# Side-chain preferences at a helical surface of a NusG family protein

The surface covered by the binder lay along a short helix of the target, with a basic loop at one end, a glycine-containing loop at the other, and more distant parts of the chain folded alongside. The target was a transcription termination/antitermination NusG family protein from Erwiniaceae, and the binder a helical miniprotein of 63 residues.

Target sequence: LHCQIIRAEIPDVCEQRPLCWQVATHRRRKMGEILSLVGGAVKCWYLLYCKSGFKNTIRRLNELGVEVYQPTMVKVQLRTDCHSVRLKEKPLFNNYLFLSFDVNQLHTTTICQIPGAIGFVRFGSEPCVVSPDVISAIECAKAKALNNDDGSVDCINVHPALILKIQDIVKLRSSDERMAEFTKLLSFIRE

Starting binder: QSRFERVIRSLSRALRGARSRASAERIFNSYAQLVANDLPRDLDLAERVARRIGRYRRAWRAQ

All structures and effects were computed, by comparing predicted interfaces, and none was measured. Each variant was built on, and judged against, the best design so far, here called the template. The starting design had no reliably predicted placement on the target.

## The binder's third helix

The first variant, Ala50Gly, scored as a predicted loss. Glycine tends to destabilize helices, but neither design could be placed reliably, so no contact explained the result.

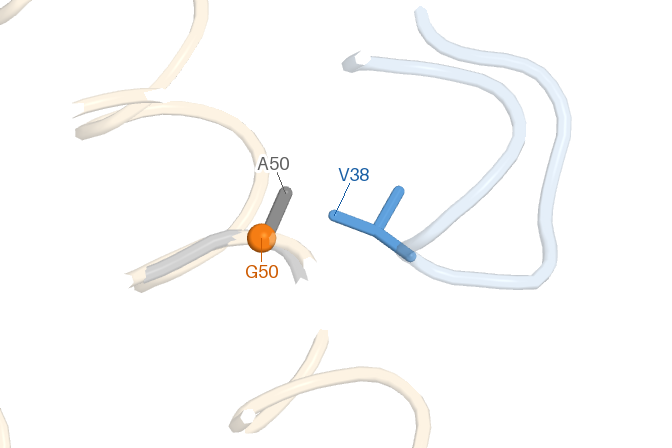
Ala50Gly near target Val38, with the old side chain in gray, the new in orange and target residues in blue. Here and below, any dashes link polar atoms that lie close in one sampled model; the text counts only contacts that most of the models share.

Under Ala50Trp, the modelled interface became weaker. A large aromatic side chain left the placement as uncertain as the small ones had.

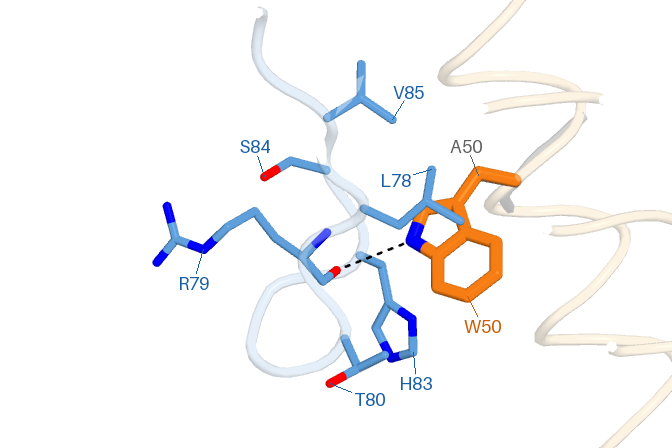
Ala50Trp, with target Leu78, Arg79, Thr80 and His83 to Val85.

Predicted affinity for the variant combining Leu43Trp, Glu47Leu and Ala50Lys went down. Again no dependable complex emerged, and the three effects could not be separated.

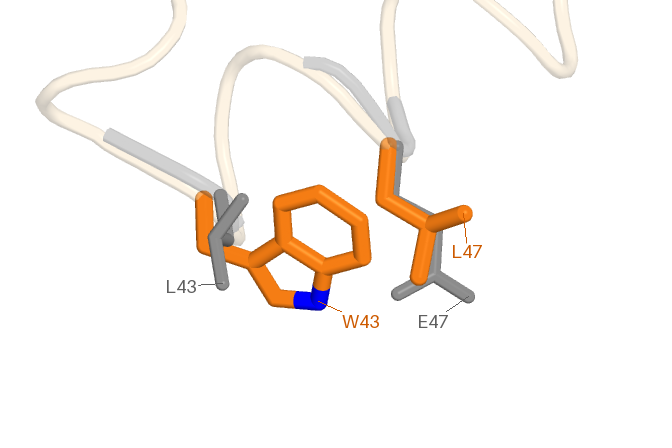
Leu43Trp and Glu47Leu, with no target residue near enough to be drawn.

## The junction of the second and third helices

The Leu39Tyr variant looked like a better binder in the model and became the template. The binder now had a credible placement, with Tyr39, on its second helix, grazing target Met31. So light a contact did not by itself explain the gain.

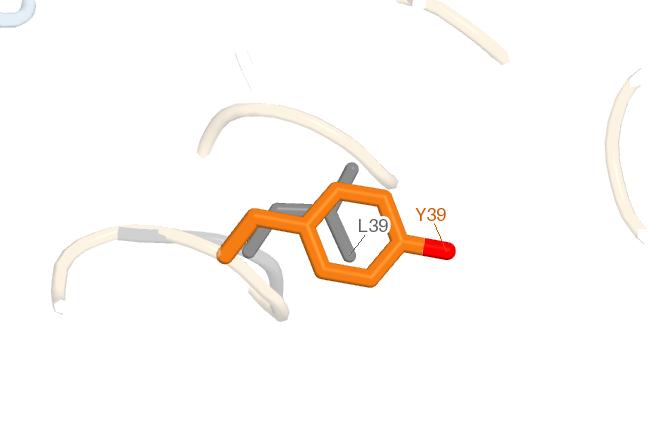
Leu39Tyr, with no target residue near enough to be drawn.

The Leu43Phe variant's predicted grip was looser than before. Leu43, early in the third helix, had rested on target Arg29 and Ile34; phenylalanine lay against Arg27, Lys30, Met31 and Ile34. The binder shifted, its Glu47 lost a salt bridge to target Arg29, and its Arg41 approached the like-charged target Arg27. The larger ring may have been accommodated only at the expense of charge pairing.

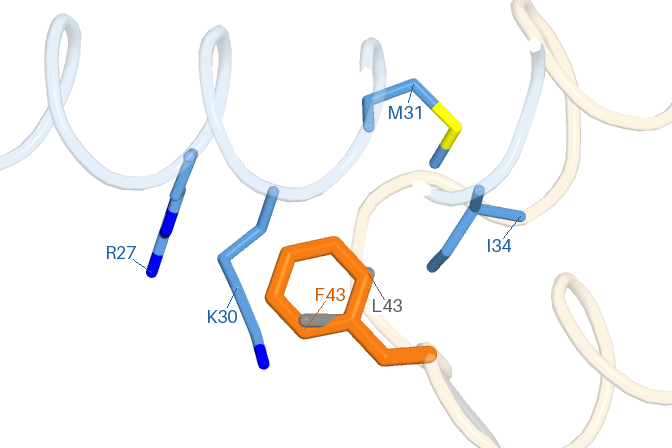
Leu43Phe, with target Arg27, Lys30, Met31 and Ile34.

Asn37Gln with Pro40Tyr, both in the second helix, scored as a predicted gain, and both were carried forward. Gln37 kept the packing on target Ser131, although this position's backbone hydrogen bond to Arg190 disappeared. Whereas Pro40 had leaned on target Arg190, Tyr40 packed against Phe123 and Glu126 and hydrogen-bonded to their backbones. Binder Asn29 also gained a bond to the backbone of target Lys43. The ring's reach plausibly helped, but neither change was tested alone.

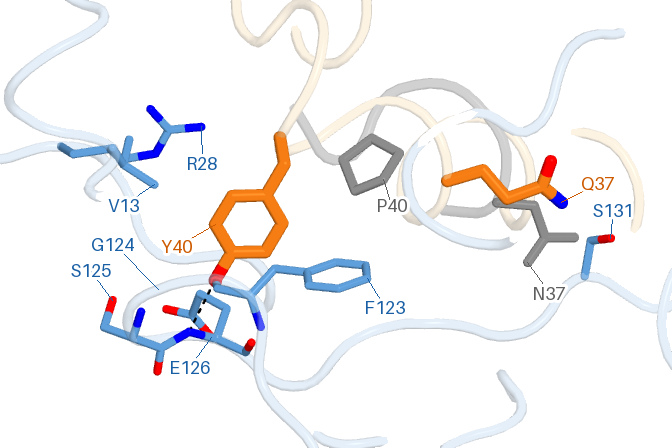
Pro40Tyr and Asn37Gln, with target Arg28, Phe123, Glu126 and Ser131.

Under Leu43Glu, the modelled interface became neither stronger nor weaker, and leucine was retained. Glutamate preserved the contact with target Ile34, packed on Arg28 and hydrogen-bonded to the backbones of Arg28 and Arg29, while binder Asp44 formed a salt bridge with Arg28. However, binder Tyr39 and Tyr40 each lost a hydrogen bond, perhaps cancelling these gains.

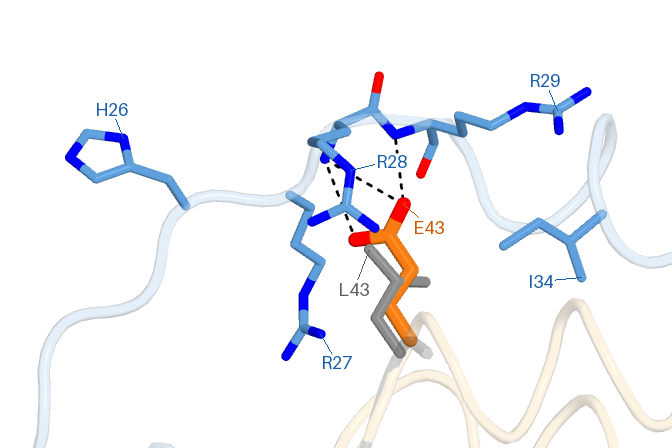
Leu43Glu, with target His26 to Arg29 and Ile34.

Predicted affinity for Tyr40Glu fell steeply. Glutamate gave up the contacts with target Phe123 and Glu126 and only skimmed Arg27, Met31 and Arg190. The binder moved, and its Tyr39 lost hydrogen bonds to target Arg28 and Arg29. A flexible, charged side chain was apparently a poor substitute for the ring's broad packing surface.

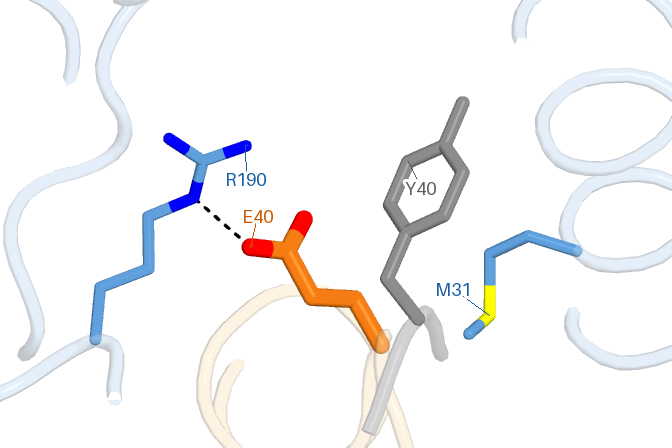
Tyr40Glu, with target Met31 and Arg190.

## The face along the target helix and its flanking loops

The variant with Ala36Val and Glu47Ala looked like a far worse binder in the model, which could no longer place it reliably. In the template, Ala36 had nestled against target Leu35 and Val129, while Glu47 had paired with Arg29 and packed on Ile34 and Leu37. Either change, or their combination, could have been responsible.

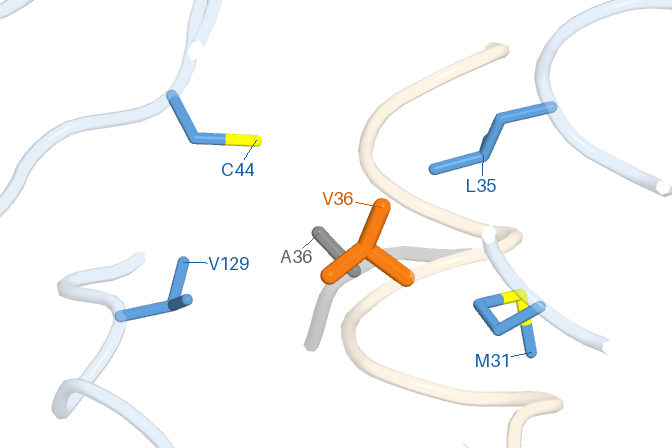
Ala36Val, with target Met31, Leu35, Cys44 and Val129.

With Arg3Leu and Arg61Leu, the predicted grip was looser. Position 3, in the first helix, made no persistent contact with either side chain. Arg61, at the end of the third, had hydrogen-bonded to the backbone of target Gly39, which a leucine side chain cannot do. This was the likelier cause, although binder Tyr40 also lost its bond to target Phe123.

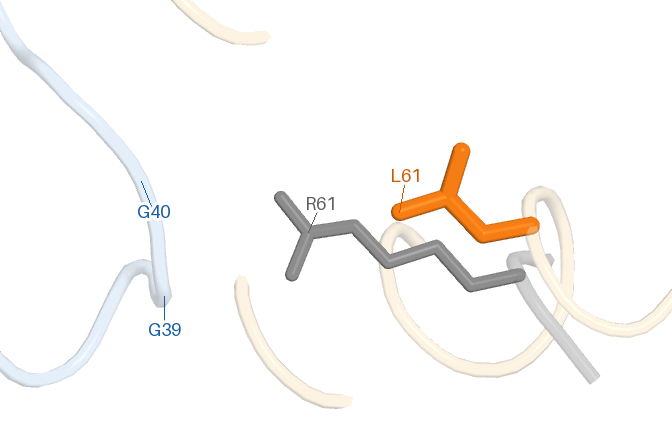
Arg61Leu, with target Gly39 and Gly40.

Tyr40Asp with Glu47Thr scored as a predicted loss. Asp40 exchanged the ring's contacts for a salt bridge with target Arg190, while Thr47 lost the bridge to Arg29 and only brushed Ile34 and Leu37. One new ion pair apparently could not repay what the two shorter side chains surrendered.

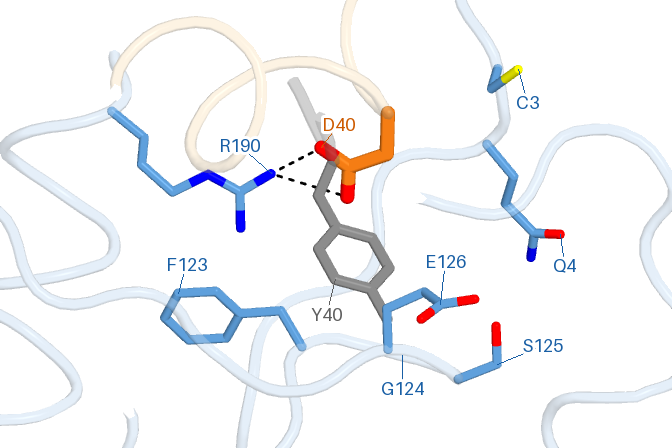
Tyr40Asp, with target Phe123 to Glu126 and Arg190.

Under Arg13Glu, Tyr40His and Glu47Ala, the modelled interface became weaker. Position 13 stayed clear of the target. His40, smaller and more polar than tyrosine, left target Phe123 and Glu126 and made only glancing contact with Arg27, Met31 and Arg190. Ala47 still touched target Ile34 but lost Leu37 and the salt bridge. A credible placement survived, so Glu47Ala did not invariably abolish one.

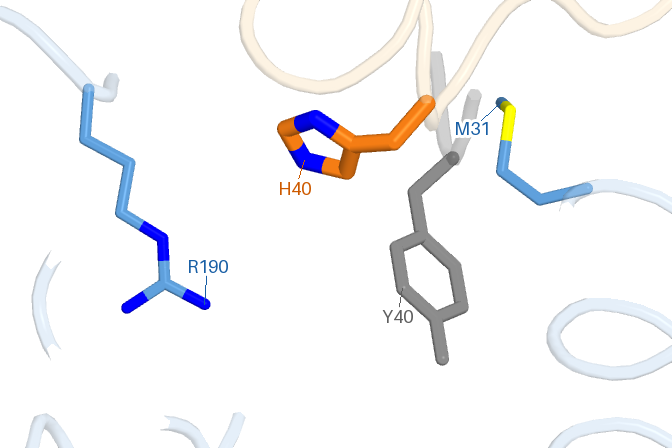
Tyr40His, with target Met31 and Arg190.

Predicted affinity for the variant carrying Val35Lys, Ala46Pro and Arg61Glu dropped sharply, and its placement became unreliable. Each change was a plausible liability. Lysine put a charge where valine had packed on target Leu35, proline interrupted the third helix where alanine had grazed Ile34, and glutamate could not donate arginine's hydrogen bond to Gly39.

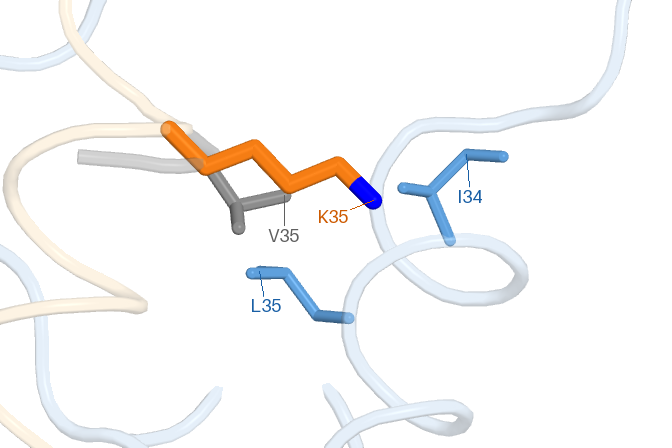
Val35Lys, superimposed on the template's placement, with target Ile34 and Leu35.

The variant with Arg3Lys, Asn29Glu and Arg57Phe looked like a much poorer binder in the model and also lacked a dependable placement. Arg3 had made no lasting contact, but Asn29 had packed on target Val42 and bonded to the backbone of Lys43, and Arg57 had bonded to the backbone of Val38 and lain against Gly40. Losing two side-chain hydrogen-bond donors may have unfastened this edge.

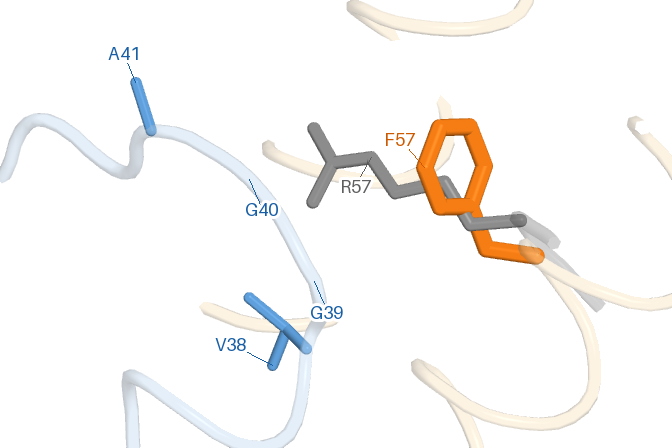
Arg57Phe, superimposed on the template's placement, with target Val38 to Ala41.

With Ala36Val, Tyr40Phe and Ile53Val, the predicted grip was far tighter, and this variant became the template. The binder shifted, and Phe40, lacking the hydroxyl that had bonded to target Phe123 and Glu126, settled among Met31, Val129, Ser131, Pro132 and Ile189. Val36 kept target Leu35 and exchanged Val129 for Cys44 and Pro132, while Val53 packed on Val38 as isoleucine had. Binder Gln37 and Arg41 both engaged target Asp133, although Asn29 lost its bond to Lys43.

Burial of the nonpolar ring was an attractive explanation, but no change was isolated. Val36, earlier part of a large predicted loss, was evidently acceptable in this setting.

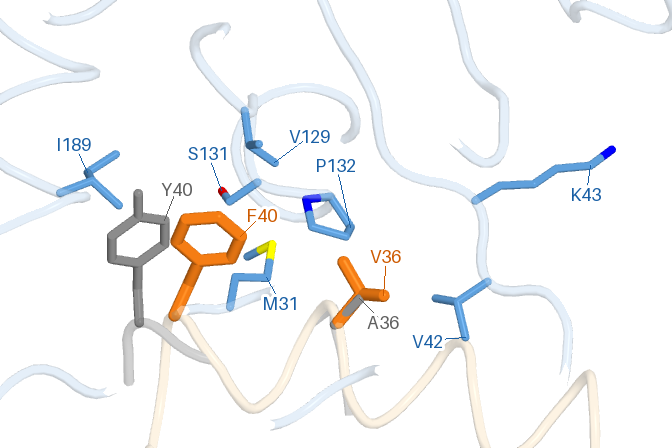
Tyr40Phe and Ala36Val, with target Met31, Val129, Ser131, Pro132 and Ile189.

Gln37Glu, Phe40Ala and Ala50Pro together scored as a large predicted loss, leaving no trustworthy placement. Glutamate put a negative charge where glutamine had bonded to target Asp133, alanine removed the ring from its hydrophobic seat, and proline probably distorted the third helix where it had met target Leu37. Their individual shares remained unknown.

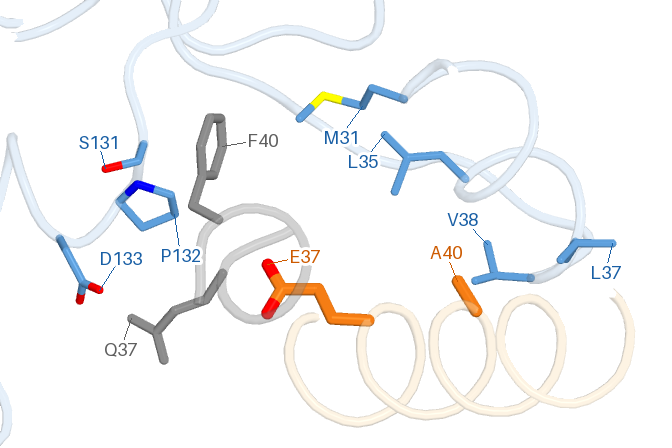
Phe40Ala and Gln37Glu, superimposed on the template's placement, with target Met31, Ser131, Pro132 and Asp133.

## The assembled interface

The best design carried Ala36Val, Asn37Gln, Leu39Tyr, Pro40Phe and Ile53Val relative to the start. Its interface was confidently modelled, and its predicted binding was far better.

Final binder: QSRFERVIRSLSRALRGARSRASAERIFNSYAQLVVQDYFRDLDLAERVARRVGRYRRAWRAQ

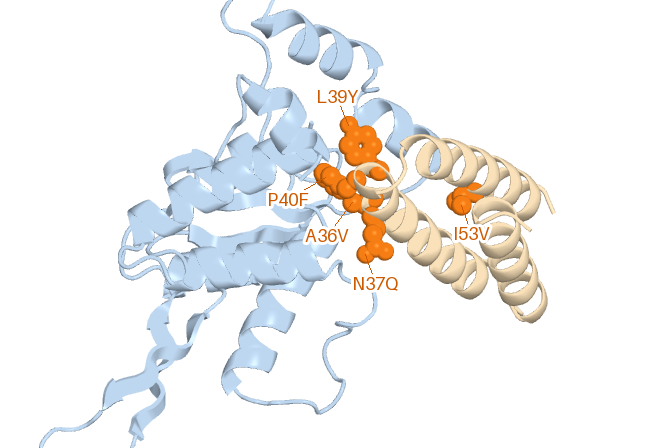
The whole final complex, with the target in pale blue, the binder in pale orange and side chains that differ from the start as orange spheres.

The predictions favored a hydrophobic center on the binder's second helix: phenylalanine at 40 among target Met31, Val129, Pro132 and Ile189, valines at 35 and 36 against target Leu35, and tyrosine at 39 across target Met31 and Ile34, bonded to the Arg29 backbone. From the third helix, compact Ala50 and Val53 covered target Leu37 and Val38, while position 43 accepted leucine or glutamate.

Around this center, the favored design had complementary polar groups: Glu47 for target Arg29, Gln37 and Arg41 for target Asp133, and Arg57 and Arg61 for the backbone of target Val38 and Gly39. The predictions disfavored glutamate at 40 and phenylalanine at 43. On the weaker evidence of combined changes, they also argued against aspartate, histidine or alanine at 40, charge at 35, proline within the third helix, and replacing Glu47, Arg57 or Arg61.